Side-chain swaps in a minibinder against a bacterial HD domain-containing protein

The starting design is a 65-residue minibinder that lays two helices and their connecting loop against a bacterial HD domain-containing protein.

Target sequence: MVIKPIHQKIFEKAKPFLRTRKNLIHTRVALRFALKLLQHETSDEEVVIPAILLHDVGWNAVPKNLHLTAFGPNPSNPELTRVHEVEGAKITKHILEAVHYPPKKVEEICRIIRGHDSRKRPISFNDRIVKDADKLWRYSRKGVAIETDRFNISRQEFLTYLEGKIDQWFLTATAKKMARQEISERNNPLP

Starting binder sequence: MTLQEFLMEEQADEKAHRILRERKPRGQPSAGQRRAYEEKRRELGRLYLRDPEAFEREIEAYIRS

The predicted pose of the binder on its target:
Amino acid sequence: MVIKPIHQKIFEKAKPFLRTRKNLIHTRVALRFALKLLQHETSDEEVVIPAILLHDVGWNAVPKNLHLTAFGPNPSNPELTRVHEVEGAKITKHILEAVHYPPKKVEEICRIIRGHDSRKRPISFNDRIVKDADKLWRYSRKGVAIETDRFNISRQEFLTYLEGKIDQWFLTATAKKMARQEISERNNPLP
Amino acid sequence: MTLQEFLMEEQADEKAHRILRERKPRGQPSAGQRRAYEEKRRELGRLYLRDPEAFEREIEAYIRS
Repeated sequence: MVIKPIHQKIFEKAKPFLRTRKNLIHTRVALRFALKLLQHETSDEEVVIPAILLHDVGWNAVPKNLHLTAFGPNPSNPELTRVHEVEGAKITKHILEAVHYPPKKVEEICRIIRGHDSRKRPISFNDRIVKDADKLWRYSRKGVAIETDRFNISRQEFLTYLEGKIDQWFLTATAKKMARQEISERNNPLP
Repeated sequence: MTLQEFLMEEQADEKAHRILRERKPRGQPSAGQRRAYEEKRRELGRLYLRDPEAFEREIEAYIRS
């Protein structure tokens, strides 16, 4: 599995907008899941990979102390999720144009990012993969550790919640299988 | 760390995790054992990036211990 130079260039330009360690970890873990989905689902990696790398750059437009108020259980500023989507699409357009990415792909990637959290119905097969990968990250070892700490919820309570969301959240059968496998691995004892 | 290096380390980490889980006794590990496991897993991931043959030798040795 080989990362293309253009995708590494896009990530280097995205990194300043993903300054927190947790945002970088989230982006990398979401990419891992997206690459597995691309092996089993009809999609275009030239849209999916940049969309994953860039989907959270819009948090740069939201004051850092307000980020955790926008999501999680009982968010106090849920409207900030829409702000990060809109600003993320603007930053995405700038980055992709700077690397001379094909205009038709830029248009789709920006549409995907503009609605990646708020729009429930996917606009394309590519959008299905992005939405699924972005949710799958929560099921990973790193995602569970970050989210339980972030929202002060017990590990077992969070795993029960995640398991209950599989059928509701995931758009592809591949992602549902991957989520169930992640839950099974989280519930096994560590050595 | 490049994206490529991250993906290779994650692949090695998952292989090490699966092997270590399948080969260790049942039971709940202590907090100290959990930290030692996590440290070893990260060490193996970094080794895989530098020297995949040494990674294979090291994980075989760990299984035997």

On the binder's first helix, L3 and L7 sit against a largely nonpolar patch that includes target I3, F11, L31, L35 and L53. Farther along, binder E10 forms salt bridges with target R32 and K142, while binder D13 and E14 pair with target R141. The loop and second helix meet the target's tail at L190 and P191. All structures and binding outcomes here are computer predictions, not measurements. Each step makes one or more swaps in the current lead, the best design so far.

Step 1 is L20→I, on the first helix, where the leucine only grazes target P191. The variant is predicted to be a better binder and becomes the current lead. I20 rests against P191, so branching closer to the backbone probably puts nonpolar surface where the proline ring can use it.

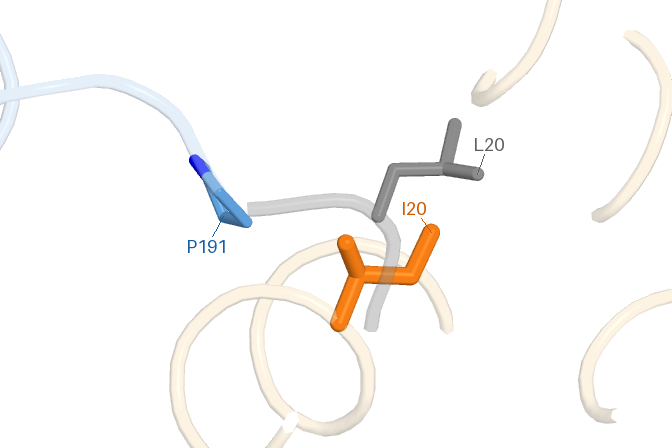
L20→I beside target P191, with the old side chain in gray, the new one in orange and the target in blue. Dashes in these pictures mark polar contacts in a single prediction; a bond that most other predictions lack is treated as absent in the text.

Step 2, K24→R, changes a loop lysine that also lies against target P191. Neither the current lead nor the variant is predicted to be the better binder, so K24 stays. Arginine keeps the charge but hardly reaches P191, which suggests that this contact contributes little.

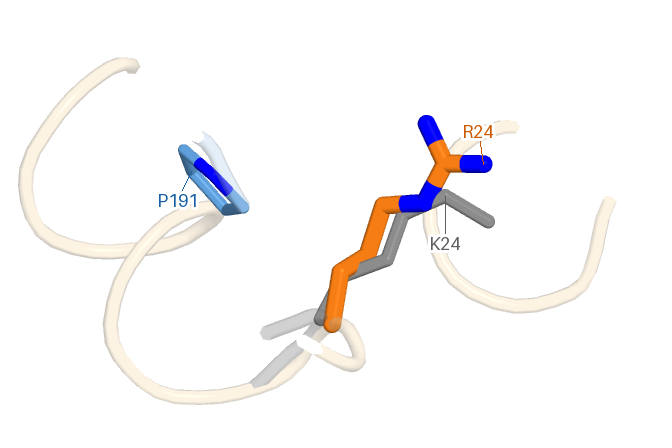
K24→R near target P191, with the old binder laid onto the new pose.

Step 3 is R34→K + R41→K, on the second helix. Binder R34 touches target L190 and lies near the like-charged R155, while binder R41 lies near target R141. In this variant, predicted recognition of the target is far poorer, and both arginines stay. The variant cannot be placed reliably, so contacts offer no explanation and neither swap can be blamed alone.

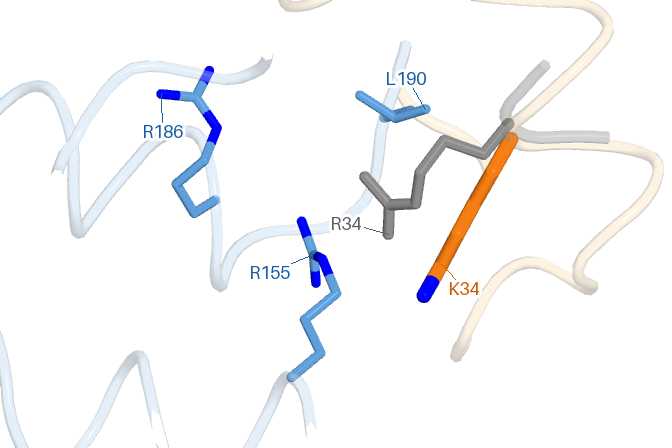
R34→K with target R155, R186 and L190, the variant laid onto the earlier design's pose.

Step 4, L3→M, alters a leucine that nestles among target I3, Q8, F11, L31 and L53 and makes a backbone hydrogen bond to Q8. Following the swap, predicted binding is reduced, and L3 is kept. The methionine's position is uncertain, but a flexible, unbranched chain may fill this pocket less snugly.

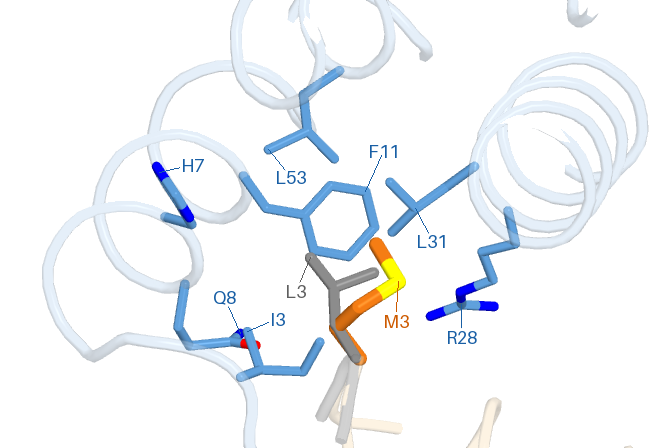
L3→M among target I3, H7, Q8, F11, R28, L31 and L53.

Step 5 is M1→Q + Q4→Y. Binder M1 brushes target R28, while binder Q4 lies against target I3 and hydrogen-bonds to the backbone of target M1 and I3. The pair is likely a wash and is not carried forward. Y4 still touches I3 but lacks the hydrogen bonds, binder L7 loses I3, and Q1 gains a backbone hydrogen bond to target K15. Gains and losses may cancel.

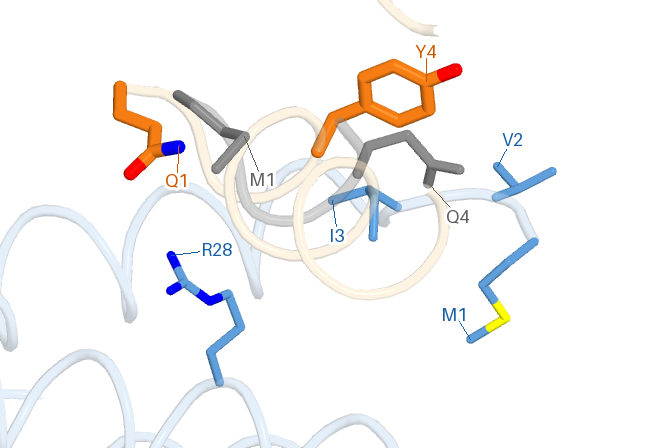
M1→Q + Q4→Y with target M1, V2, I3 and R28.

Step 6, F6→D + R34→A, replaces side chains that rest on target R28 and L190, respectively. The variant is expected to bind about as well as the current lead, which stands. Both new residues only skim those partners, and binder I20 loses target P191. Either these contacts matter little here, or removing positive charge and adding negative charge near the target's arginines compensates.

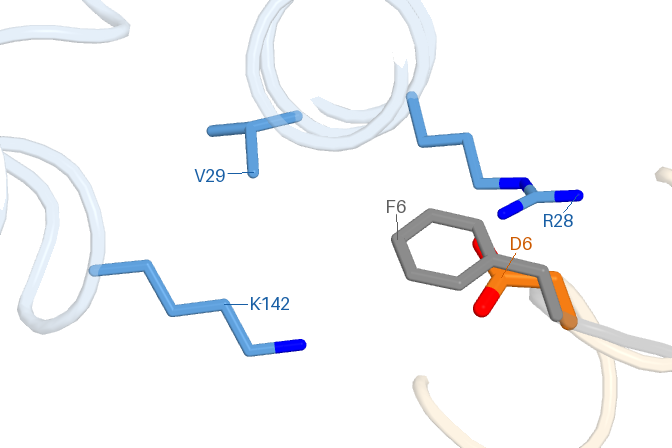
F6→D with target R28, V29 and K142.

Step 7 is D13→E + R26→P. In the current lead, D13 has no consistent partner, and R26 in the loop just grazes target P189 and P191. The prediction is a far better binder, and both swaps are carried forward. E13 forms a salt bridge with target R141, and P26 settles against P189. Binder T2 and F6 also gain contacts with target Q8 and V29, respectively. Glutamate's longer reach and proline's stiffening of the loop could both help, but their shares cannot be separated.

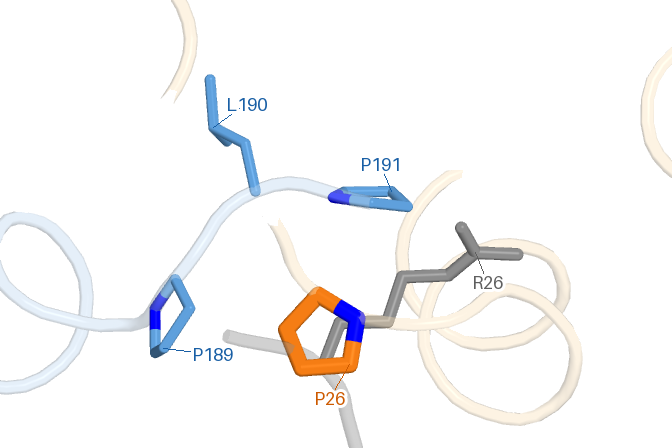
R26→P with target P189, L190 and P191.

Step 8, E13→Y, replaces the glutamate now paired with target R141. Of the two designs, the better predicted binder is the current lead, so E13 remains. Tyrosine lies against R141 and hydrogen-bonds to it, while binder R34 and R41 lose their packing against target R155 and R141. A neutral ring seems a poor substitute for a charge partner.

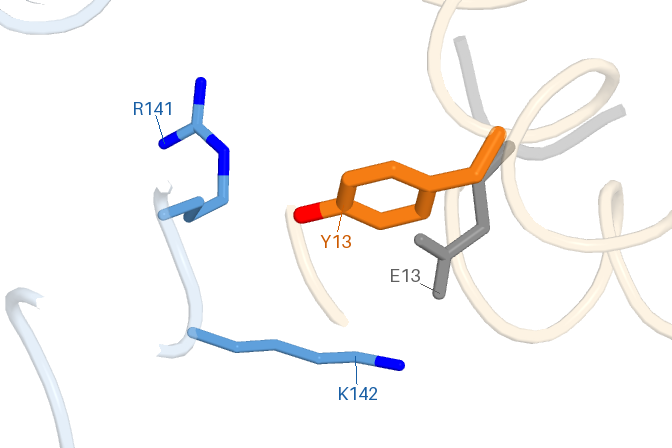
E13→Y with target R141 and K142.

Step 9 is R34→D, at an arginine that now leans on target L190 and, despite the shared charge, R155. In the variant, modelled recognition of the target is poorer, and the swap is dropped. D34 still touches L190, and binder R21 gains a hydrogen bond to the backbone of target N188. However, binder P26 loses target P189, and binder G27 and P29 lose their contacts with L190. Since alanine is tolerated here alongside F6→D in an earlier lead, the cost may come more from aspartate unsettling the loop than from losing arginine.

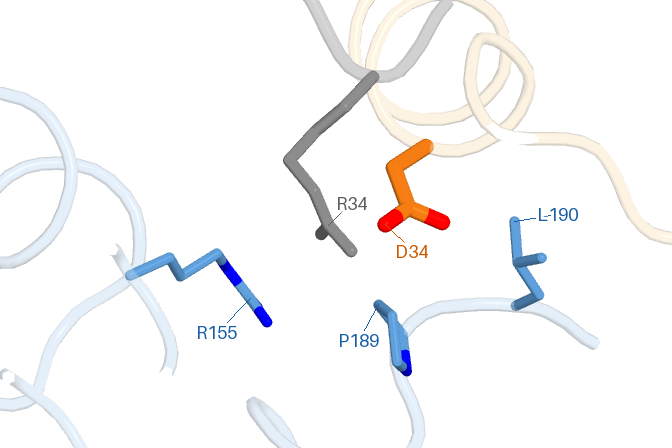
R34→D with target R155, P189 and L190.

Step 10, M1→D, changes the binder's first residue, which makes only glancing contact with target K15 and R28. After the swap, computed binding is essentially unaltered, and M1 stays. Aspartate engages them no more closely, probably because a loose chain end does little to hold a charge in place.

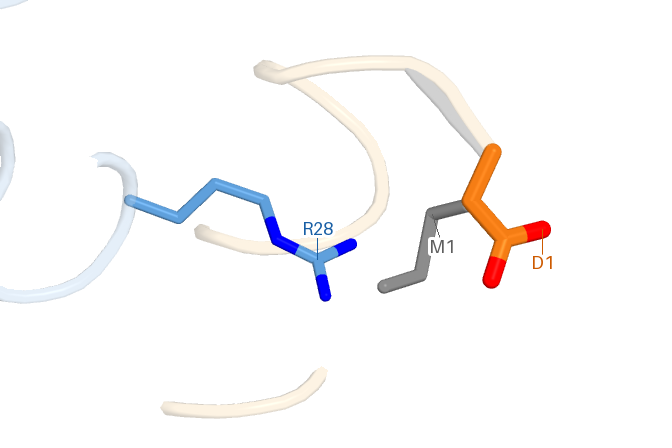
M1→D near target R28.

Step 11 is L7→P, at a first-helix leucine that presses against target I3, R32 and L35. It is likely a large setback, and L7 is retained. No dependable model of the complex emerges. Proline lacks both leucine's reach and the backbone NH that a helix uses for hydrogen bonding, so it may remove packing and distort the helix at once.

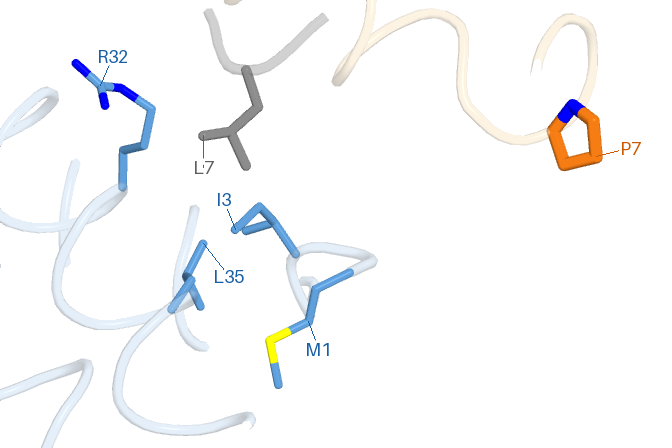
L7→P with target M1, I3, R32 and L35, the variant laid onto the earlier design's pose.

Step 12, F6→E, replaces a ring that lies across target R28 and V29. This variant of the current lead is predicted to be a weaker binder and is set aside. E6 touches R28 and forms a salt bridge with it but loses V29, while binder T2 and R34 no longer pack against target Q8 and R155. The new charge pair apparently cannot repay the lost packing. Aspartate may be tolerated in step 6 because that lead has no V29 contact to lose, or because R34→A offsets it.

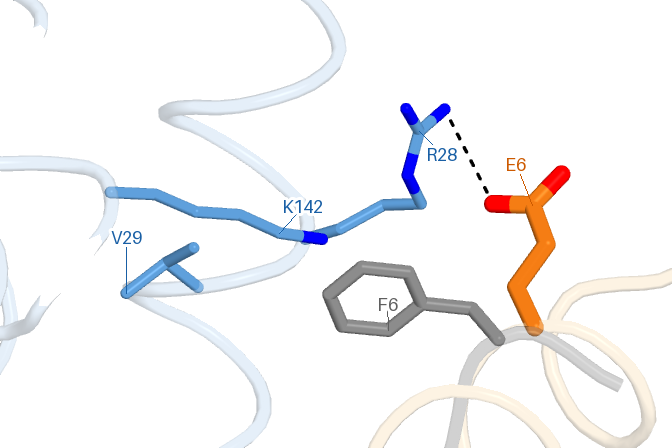
F6→E with target R28, V29 and K142.

Step 13, L3→V, returns to the leucine held among target I3, Q8, F11, L31 and L53. The prediction is a far worse binder, so L3 stays. Valine keeps I3, Q8, F11 and the backbone hydrogen bond but misses L31 and L53, and binder Q4 stops packing against I3. Valine is probably too short to fill the pocket.

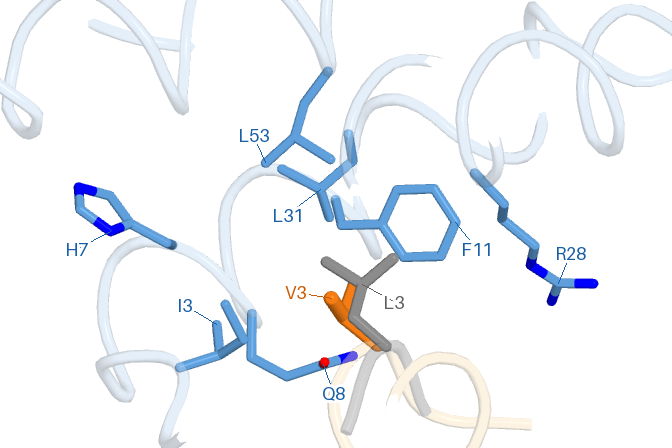
L3→V among target I3, H7, Q8, F11, R28, L31 and L53.

Step 14 is G27→M, at a loop glycine whose backbone hydrogen-bonds to that of target L190. Between the current lead and the variant, the better predicted binder is the variant, which takes over. The hydrogen bond persists, and binder K24 regains target P191. The methionine side chain adds no contact to explain the gain, though replacing a flexible glycine may steady the loop.

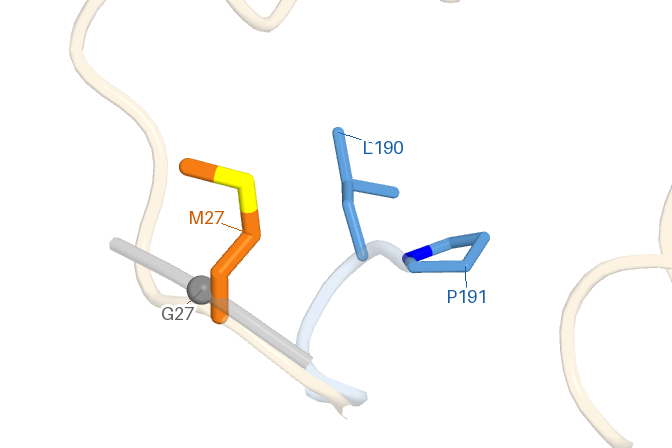
G27→M beside target L190 and P191.

Step 15 is Q28→L + Y37→V. Binder Q28 brushes target P189, while binder Y37, on the second helix, covers target L190 and P191. In this variant, computed recognition is far poorer, and neither swap is kept. L28 packs against P189, but V37 reaches only L190. Binder E38 loses its salt bridge to target R141 and binder R41 its packing there, although binder H17 gains contacts with R141 and binder M1 with target R28. Losing the large ring is a plausible cause, but neither swap is tested alone.

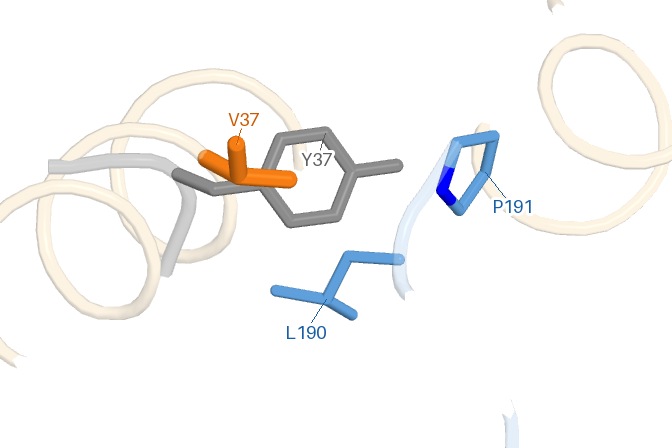
Y37→V with target L190 and P191.

The best design overall carries D13→E + L20→I + R26→P + G27→M. It is predicted to bind far better than the start, with a confidently modelled interface.

Final binder sequence: MTLQEFLMEEQAEEKAHRIIRERKPPMQPSAGQRRAYEEKRRELGRLYLRDPEAFEREIEAYIRS

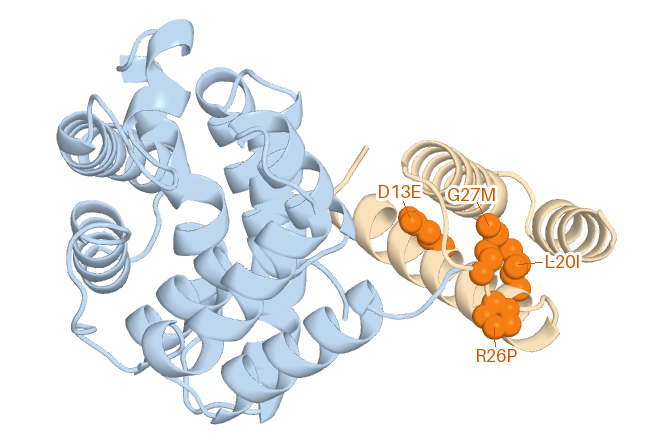
The whole final complex, with the target in pale blue, the binder in pale orange and the side chains that differ from the start as orange spheres.

The predictions favor a binder that holds three parts of this target. At the nonpolar patch, they favor leucine at binder position 3, long enough to reach target L31 and L53, with leucine at 7 and phenylalanine at 6. At the basic surface, the best design uses glutamates at 10 and 13 to pair with target R32, K142 and R141, although position 10 is never varied. Along the target's tail, they favor isoleucine at 20, methionine at 27 and, on the evidence of paired swaps, proline at 26 and tyrosine at 37.

The swaps to avoid are valine or methionine at 3, proline at 7, glutamate at 6, tyrosine at 13, aspartate at 34, and the pairs R34→K + R41→K and Q28→L + Y37→V. Positions 1 and 24 tolerate the changes tried. Although the site is rich in arginine, the predictions do not reward added negative charge when it costs close packing.